Notebook: a minibinder against a heme NO-binding domain protein

The target is a heme NO-binding domain-containing protein from an unclassified Zixibacteria bacterium; the sequence used may be one domain of it. Domains of this family are known for holding heme and sensing nitric oxide.

Target sequence: MNGAMFNSLARFIDKNYPQVSFSDLCQKASLRTNIFAELTWYPDEDFTEIMQALADQTETDPPALWREFGRETFSYFADIFSDYMSGVKSLGDLITAVNRIHHDIKRDGLGTPPRLEFRKASPGHFEIRYSSDRNLNDFFLGMLEGAAKHFQTEVKILGRKERGKLIVTISIKEPEMVVV

The binder is a 66-residue minibinder made of helices.

Starting binder sequence: SDREERAAAKAFKPFFLMFSDPDFESLKKRAKTPEQKRIVEEAERKYSEEALKALQELLEELRRDE

Backbone model:
Amino acid sequence: MNGAMFNSLARFIDKNYPQVSFSDLCQKASLRTNIFAELTWYPDEDFTEIMQALADQTETDPPALWREFGRETFSYFADIFSDYMSGVKSLGDLITAVNRIHHDIKRDGLGTPPRLEFRKASPGHFEIRYSSDRNLNDFFLGMLEGAAKHFQTEVKILGRKERGKLIVTISIKEPEMVVV
Amino acid sequence: SDREERAAAKAFKPFFLMFSDPDFESLKKRAKTPEQKRIVEEAERKYSEEALKALQELLEELRRDE
Repeated sequence: MNGAMFNSLARFIDKNYPQVSFSDLCQKASLRTNIFAELTWYPDEDFTEIMQALADQTETDPPALWREFGRETFSYFADIFSDYMSGVKSLGDLITAVNRIHHDIKRDGLGTPPRLEFRKASPGHFEIRYSSDRNLNDFFLGMLEGAAKHFQTEVKILGRKERGKLIVTISIKEPEMVVV
Repeated sequence: SDREERAAAKAFKPFFLMFSDPDFESLKKRAKTPEQKRIVEEAERKYSEEALKALQELLEELRRDE
């Protein structure tokens, strides 16, 4: 897990669970550190143990907590990069940019991005194939929910597993508004 | 449009980096010594604290040598 994920979790806790200390959760998870560097990778179990400790302390359902974290993480990035976001008119624009993002990360030697395959099946219908051994399905679905809220777009998000891959189908009710 | 796609890519590149992995495919090509190859292979296979620390030290070494 990239250290950036741990820093995002710390921000999420500070905002949404201010009675909880990220440092105390790291200690409860028996981690040797509570300081994480971005573009440095840590065992996936270190992150999932912190999330489980948060779920236990707050008495929340772990899948629901992961989805909440995904939604709030999207909102944070949309706010921080609001200047770029002003050029993004719809959820469809964001979804079509995914392949460019994947290419740019690999080209720049920053790491291996998650395997995302995007397809526009028909107007307002997208298929996304998410492939990860990390089991971030609820986080990814939460992120898509946050994106739909941000663009005030009605969506139907369906996920299924196929040969160990998450297949996400997004039906977007595109506005019938006049083209400007 | 291409303009809107580029704007979205700039906004969300850091987000997709958050759940990226080390570029093991590139690192296998850059690892020259048997020990360097072992470090990369162990990190990919185990993904343990110890293996990832050794990988991070190798990454820093390779950056200095470029």

The site on the target is a greasy groove with a charged rim. Phe74, Phe77, Leu94, Val98, Ile101, Phe139 and Met143 supply nonpolar surface, while Lys89, Asp93, Arg100, Lys106 and Arg134 supply charge. The binder's first helix, roughly residues 2 to 19, lies along this groove. The loop after it, residues 20 to 23, meets target loops around Trp41 and Thr112, and the fourth helix adds a few contacts near Pro43.

Structures and outcomes alike are computed, not measured: each effect comes from comparing how a prediction model rates the interface before and after a change. Every candidate is built on the working design and replaces it only if it ranks higher.

1. The first candidate carries one mutation, phenylalanine 19 to leucine, at the end of the binder's first helix. Phe19 packs against target Met5, Pro114 and Phe139, and its backbone hydrogen-bonds to Arg134. The candidate ranks higher and becomes the working design. Leu19 keeps all three packing contacts, though the backbone bond is no longer seen. Elsewhere, binder Glu4 gains a salt bridge with Lys89, and Tyr47 now packs on Asp44. A smaller nonpolar side chain probably still suits this greasy patch.

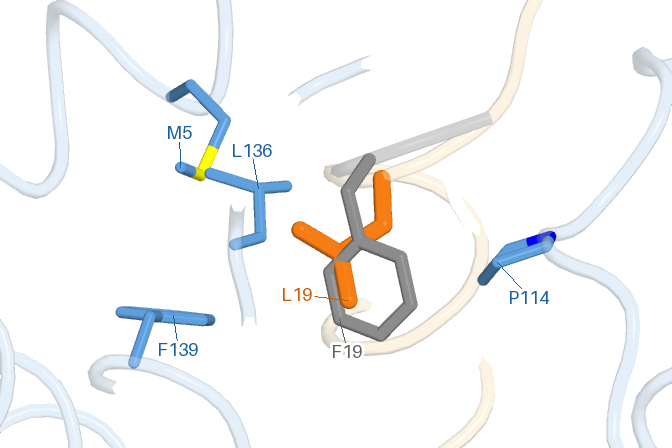
Phenylalanine 19 to leucine, with the old side chain in gray, the new one in orange and target residues Met5, Pro114, Leu136 and Phe139 in blue. Throughout, dashed lines are the polar contacts of just the one model drawn; the text follows the consensus of the predictions, so the two can differ.

2. Three mutations come together: phenylalanine 15 to tyrosine, leucine 19 to aspartate, and aspartate 21 to lysine. Phe15 sits among target Thr73, Phe77, Phe139 and Met143; Leu19 has the contacts just described; Asp21, in the loop, pairs backbone to backbone with Thr112 and forms a salt bridge with Arg134. This candidate ranks far lower, and the working design stays. The model offers no trustworthy placement, so new contacts cannot be read. Lysine near Arg134 would set like charges together, and aspartate is a poor match for nonpolar neighbors, but the three effects cannot be separated.

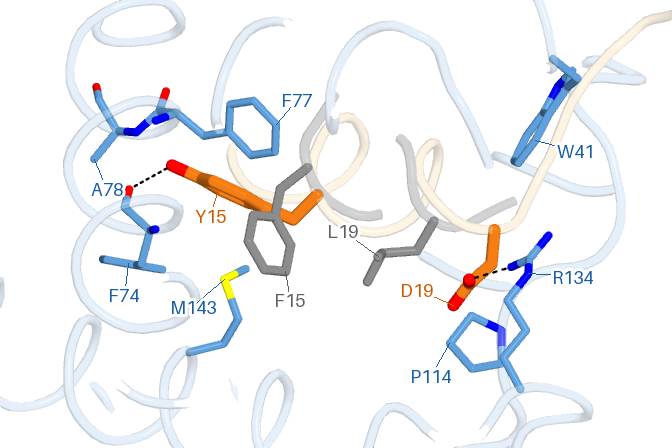
Phenylalanine 15 to tyrosine and leucine 19 to aspartate, shown with target residues including Phe74, Phe77, Pro114, Arg134 and Met143.

3. The mutations here are glutamate 4 to arginine, glutamate 5 to alanine, and alanine 9 to serine, all on the first helix. Glu4 packs on Lys89 and bridges to it, but also lies near the like-charged Asp93; Glu5 touches Ala97 and bridges to Arg100; Ala9 rests on Arg100. Together they are predicted to stabilize the complex, and this candidate becomes the working design. Arg4 now forms a salt bridge with Asp93 while still packing on Lys89. Ala5 has only a marginal contact with Ala97, and Ser9 stays on Arg100. Phe12 shifts from Met85 toward Val88 and Phe151. Swapping a repulsion for an attraction at Asp93 is a plausible contributor, though no single mutation is isolated.

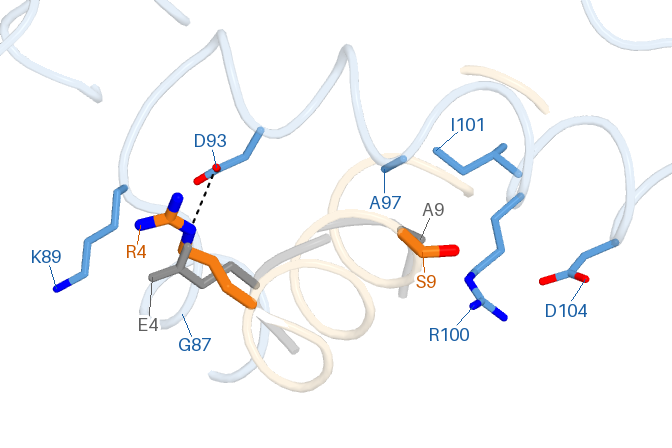
Glutamate 4 to arginine and alanine 9 to serine, shown with target residues including Lys89, Asp93, Ala97 and Arg100.

4. Lysine 10 to isoleucine, phenylalanine 16 to tryptophan and aspartate 23 to asparagine are combined. Lys10 packs on Tyr84. Phe16 is deeply engaged, touching Leu94, Val98, Ile101, Pro113, Pro114 and Leu116. Asp23, in the loop, packs on Lys106 and Gly111 and bridges to Lys106. The set is predicted to destabilize the complex strongly, so it is set aside. Ile10 keeps Tyr84; Trp16 gives up Leu94 and Pro113 but reaches His102 and Phe140; Asn23 retains only Gly111. Neutral asparagine cannot form the salt bridge with Lys106, which may be part of the cost, alongside whatever the other two contribute.

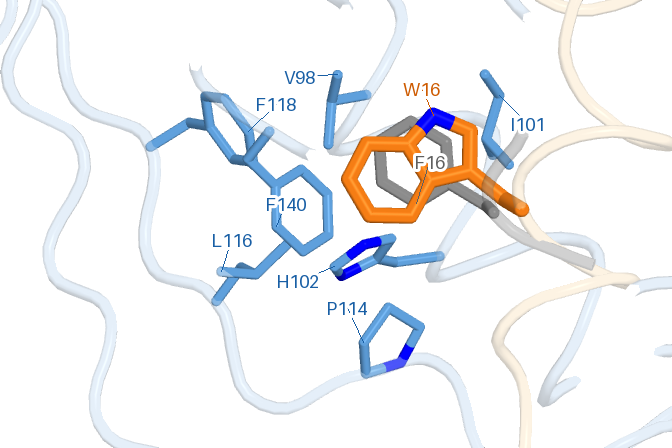
Phenylalanine 16 to tryptophan, shown with target residues including Val98, Ile101, His102, Pro114 and Phe140.

5. A single mutation, aspartate 21 to serine, tests the loop residue that pairs with the Thr112 backbone and bridges to Arg134. The candidate ranks lower and is not carried forward. Ser21 keeps the backbone pairing but loses the salt bridge, and binder Tyr47 also loses its hydrogen bond to Arg134, while the backbone of Leu19 gains one. The likely reason is charge: uncharged serine cannot bridge to arginine.

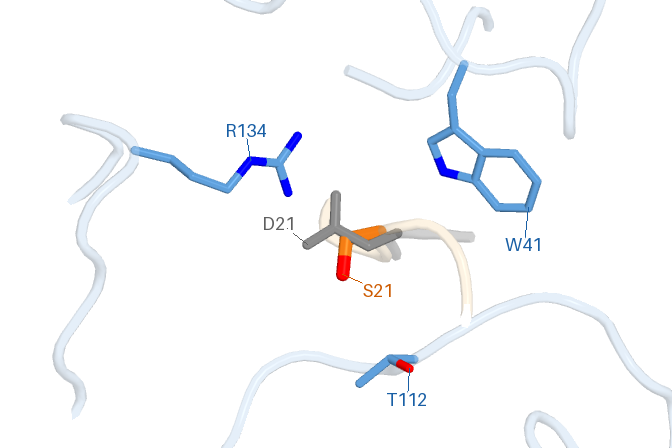
Aspartate 21 to serine, shown with target residues Trp41, Thr112 and Arg134.

6. The same position now changes from aspartate 21 to glutamate, which keeps the negative charge and lengthens the side chain. The starting contacts are again Thr112 and Arg134. Here the drop in rank is large, and the working design is unchanged. Glu21 holds the backbone pairing and lies against Arg134, yet no salt bridge is seen, and Tyr47 again loses its bond to Arg134. Charge alone seems not to be enough; the extra length probably fits this spot poorly.

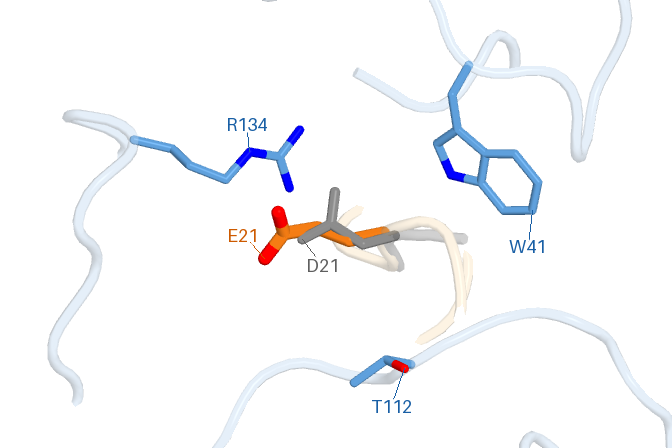
Aspartate 21 to glutamate, shown with target residues Trp41, Thr112 and Arg134.

7. This candidate joins phenylalanine 12 to arginine, phenylalanine 15 to leucine and proline 22 to phenylalanine. Phe12 packs on Val88, Leu94 and Phe151; Phe15 on Phe74, Phe77 and Met143; Pro22, in the loop, on Trp41. It ranks far lower, and the working design remains. The predicted placement is too uncertain to yield contacts. A charged arginine among nonpolar residues is a likely burden, but the shares of the three mutations are unknown.

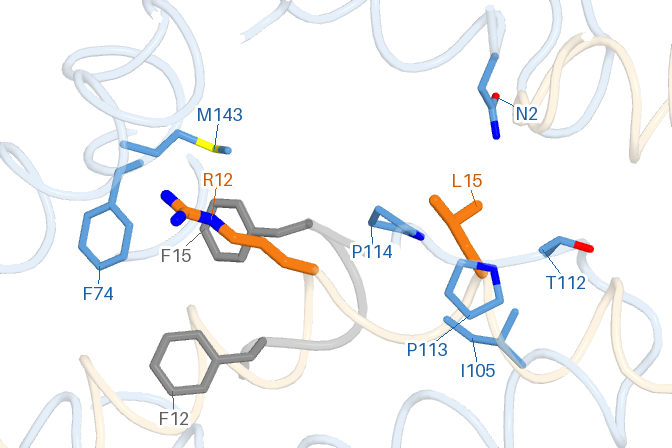
Phenylalanine 12 to arginine and phenylalanine 15 to leucine, laid onto the earlier pose, with target residues including Phe74, Ile105, Pro114 and Met143.

8. Arginine 4 to alanine, phenylalanine 15 to leucine and phenylalanine 16 to histidine arrive together. Arg4 holds Asp93 by a salt bridge and packs on Lys89; Phe15 and Phe16 fill the nonpolar groove as before. The outcome is a steep predicted loss, and nothing is carried forward. Again no reliable pose emerges. Alanine cannot bridge to Asp93, and histidine is more polar than the phenylalanine it replaces; either could contribute.

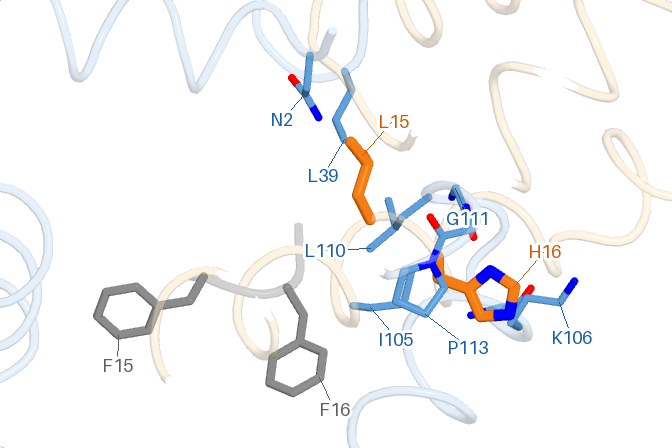
Phenylalanine 15 to leucine and phenylalanine 16 to histidine, laid onto the earlier pose, with target residues including Leu39, Ile105, Leu110 and Pro113.

9. Only serine 20 to glutamate changes. Ser20 opens the loop after the first helix, with a hydrogen bond to target Asn2 and a backbone hydrogen bond to Trp41. The mutation is predicted to destabilize the complex by a wide margin, and the working design stands. The model does not settle on a dependable arrangement, so what Glu20 touches is unknown. A larger, charged side chain may simply be hard to accommodate where a small serine sits.

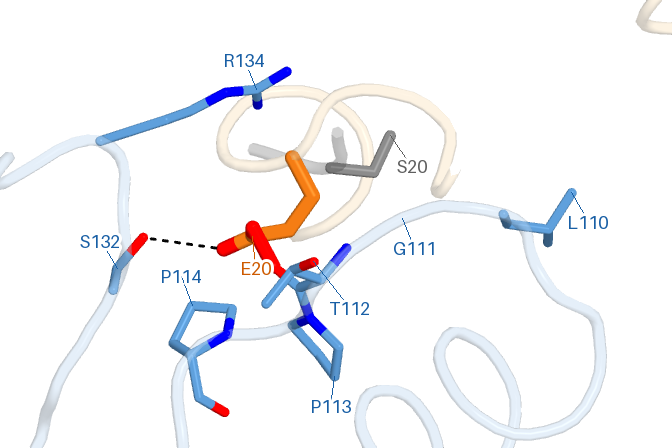
Serine 20 to glutamate, shown with target residues including Gly111, Thr112, Pro114 and Arg134.

10. Three neighboring loop mutations follow: serine 20 to glycine, proline 22 to arginine and aspartate 23 to phenylalanine. Ser20 bonds to Asn2 and Trp41, Pro22 packs on Trp41, and Asp23 bridges to Lys106. The candidate falls far below the working design, which is kept. No new contact can be assigned with confidence. Glycine lacks the serine hydroxyl and phenylalanine lacks the aspartate charge, so two polar links are probably lost, though their separate weights are not shown.

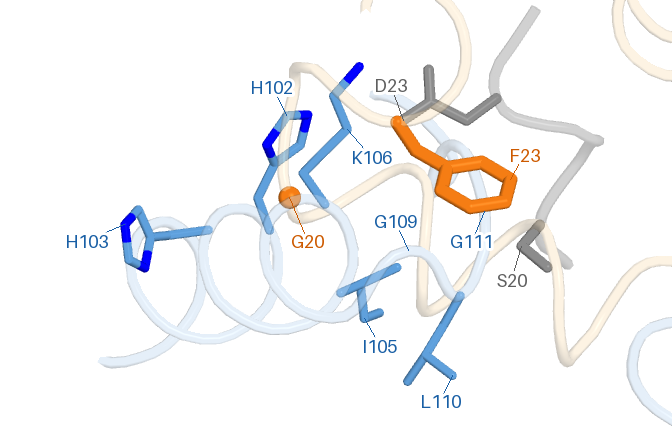
Serine 20 to glycine and aspartate 23 to phenylalanine, laid onto the earlier pose, with target residues including His102, Lys106, Leu110 and Gly111.

11. Aspartate 23 to leucine is tried by itself. The old residue packs on Lys106 and Gly111 and forms a salt bridge with Lys106. Rank drops sharply, and the mutation is not kept. The model is unsure of the new pose, but leucine has no charge with which to answer Lys106, and that is the simplest explanation.

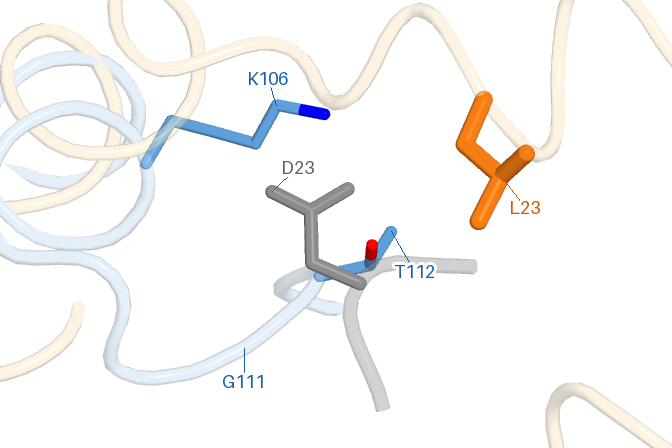
Aspartate 23 to leucine, laid onto the earlier pose, with target residues Lys106, Gly111 and Thr112.

12. Methionine 18 to leucine, aspartate 21 to serine and glutamate 49 to arginine are made at once. Met18 packs on Ala4, Met5, Thr73 and Phe77; Asp21 has its Thr112 and Arg134 contacts; Glu49, on the fourth helix, makes only faint contact with Arg32 and Pro43. This candidate ranks lower and is dropped. Leu18 loses Thr73, Ser21 loses the salt bridge, and Arg49 gains one with target Asp46. Serine 21 alone also ranked lower, so it may explain much of the loss; the other two remain unresolved.

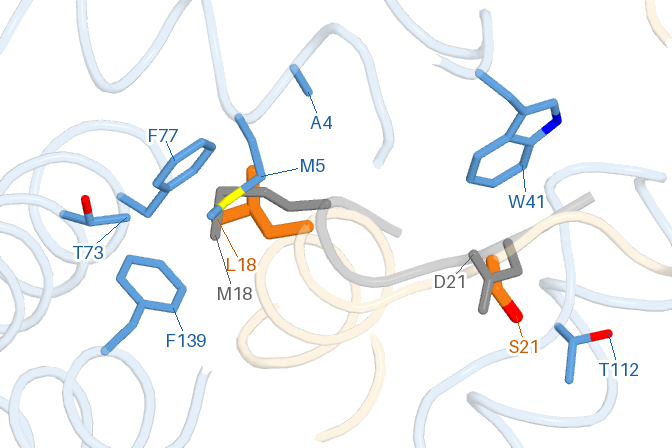
Methionine 18 to leucine and aspartate 21 to serine, shown with target residues including Ala4, Met5, Thr73, Phe77 and Thr112.

13. Phenylalanine 16 to valine isolates the central groove position, where Phe16 touches Leu94, Val98, Ile101, Pro113, Pro114 and Leu116. The change is predicted to destabilize the complex, and the working design stays as it is. Val16 reaches only Ile101 and Ile105. It is still nonpolar, so the shortfall is probably one of size: valine covers much less of the surface.

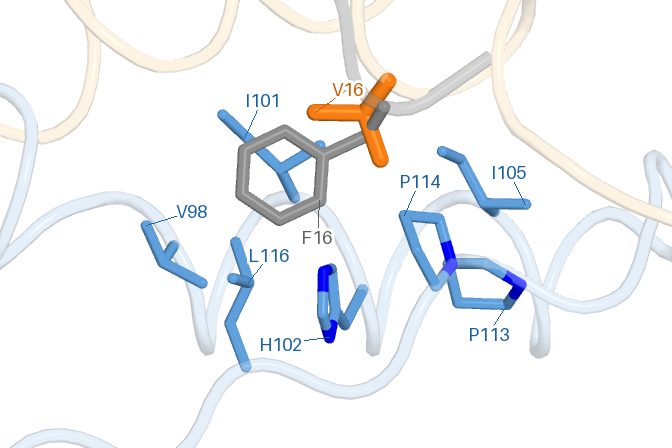
Phenylalanine 16 to valine, shown with target residues including Val98, Ile101, Ile105, Pro114 and Leu116.

14. Phenylalanine 12 to isoleucine, lysine 13 to leucine and leucine 19 to tryptophan come as a set. Phe12 packs on Val88, Leu94 and Phe151, Lys13 on Ile101 and Ile105, and Leu19 on Met5, Pro114 and Phe139. The set ranks far lower and goes no further. Ile12 now meets only Phe81, and Leu13 only Leu110. Trp19 keeps Pro114 and adds Tyr130, Phe140 and Met143, while Arg4 loses Asp93 and Lys89 altogether. Tryptophan's bulk may disturb the packing, but the set does not show which mutation matters most.

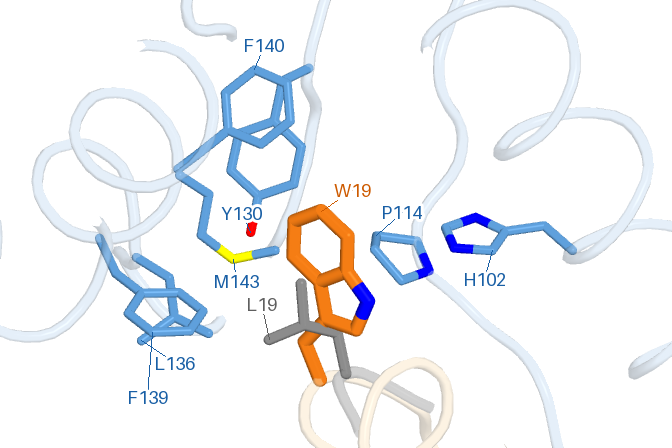
Leucine 19 to tryptophan, shown with target residues including Pro114, Tyr130, Phe139, Phe140 and Met143.

15. Serine 9 to alanine, phenylalanine 15 to methionine and glutamine 56 to glutamate are combined. Ser9 packs on Arg100, Phe15 on Phe74, Phe77 and Met143, and Gln56, on the fourth helix, on Thr40. A large predicted loss follows, and the working design is retained. Yet Ala9 and Met15 keep the same partners, and Glu56 gains a hydrogen bond to Thr40. Ala8 leaves Asp93, and Phe12 leaves Val88. These contacts do not account for the size of the drop.

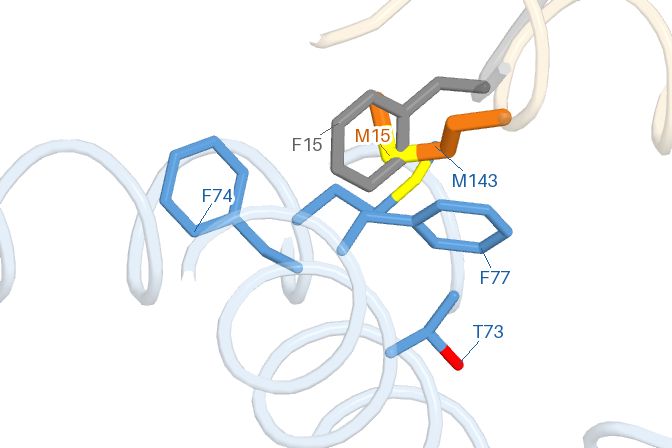
Phenylalanine 15 to methionine, shown with target residues Thr73, Phe74, Phe77 and Met143.

16. Alanine 8 to threonine is a single change on the first helix, where Ala8 packs on Asp93. The candidate ranks lower and is not adopted. Thr8 touches Tyr84 and Val88 instead, while Arg4 no longer packs on Asp93, Ala7 leaves Gly87 and Ser9 leaves Arg100. The added bulk probably pushes neighboring contacts out of place.

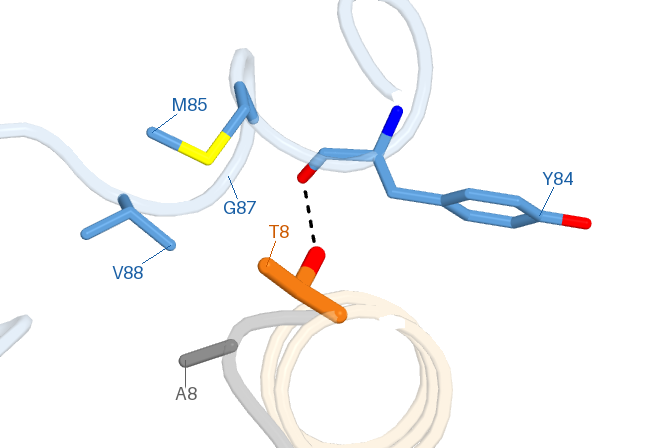
Alanine 8 to threonine, with the old binder laid onto the new pose and target residues Tyr84, Met85, Gly87 and Val88.

17. Aspartate 23 to glutamate keeps the charge that faces Lys106 but makes the side chain longer. Asp23 packs on Lys106 and Gly111 and bridges to Lys106. The mutation is predicted to be strongly destabilizing, and the working design is left unaltered. No firm pose is available for Glu23. Since the charge is the same, the added length is the likely difficulty.

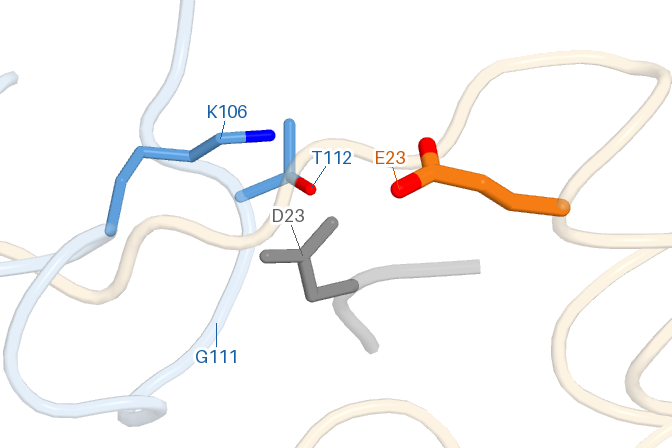
Aspartate 23 to glutamate, laid onto the earlier pose, with target residues Lys106, Gly111 and Thr112.

The best design overall is therefore the one from candidate 3. It carries leucine 19, arginine 4, alanine 5 and serine 9, and it ranks far higher than the starting design.

Final binder sequence: SDRRARAASKAFKPFFLMLSDPDFESLKKRAKTPEQKRIVEEAERKYSEEALKALQELLEELRRDE

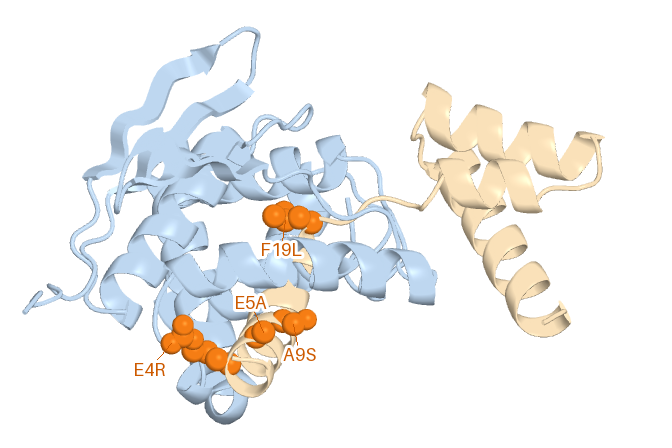
The whole final complex, with the target in pale blue, the binder in pale orange and the side chains that differ from the start as orange spheres.

What does this target want from a binder? The predictions favor a first helix that fills the groove with nonpolar side chains of the right size. Position 16 is the clearest case: phenylalanine outranks valine, and tryptophan and histidine appear only in sets that fail. Phenylalanine also stays at 12 and 15, although its replacements there were never tested alone. At 19, leucine is preferred to phenylalanine; aspartate and tryptophan fare badly in company. Position 8, close to the target's surface, favors small alanine over threonine.

Around the groove, charge has to match. Arginine at 4 suits Asp93, though its benefit came with two other mutations. The loop is the least forgiving part: aspartate at 21 faces Arg134 and aspartate at 23 faces Lys106, and at both places glutamate ranks far lower despite its equal charge. Serine at 20 is best left small, since glutamate there is costly. The predictions therefore advise against lengthening or neutralizing the loop's acids, and against shrinking the phenylalanine at 16. Whether any of these designs really binds remains unknown.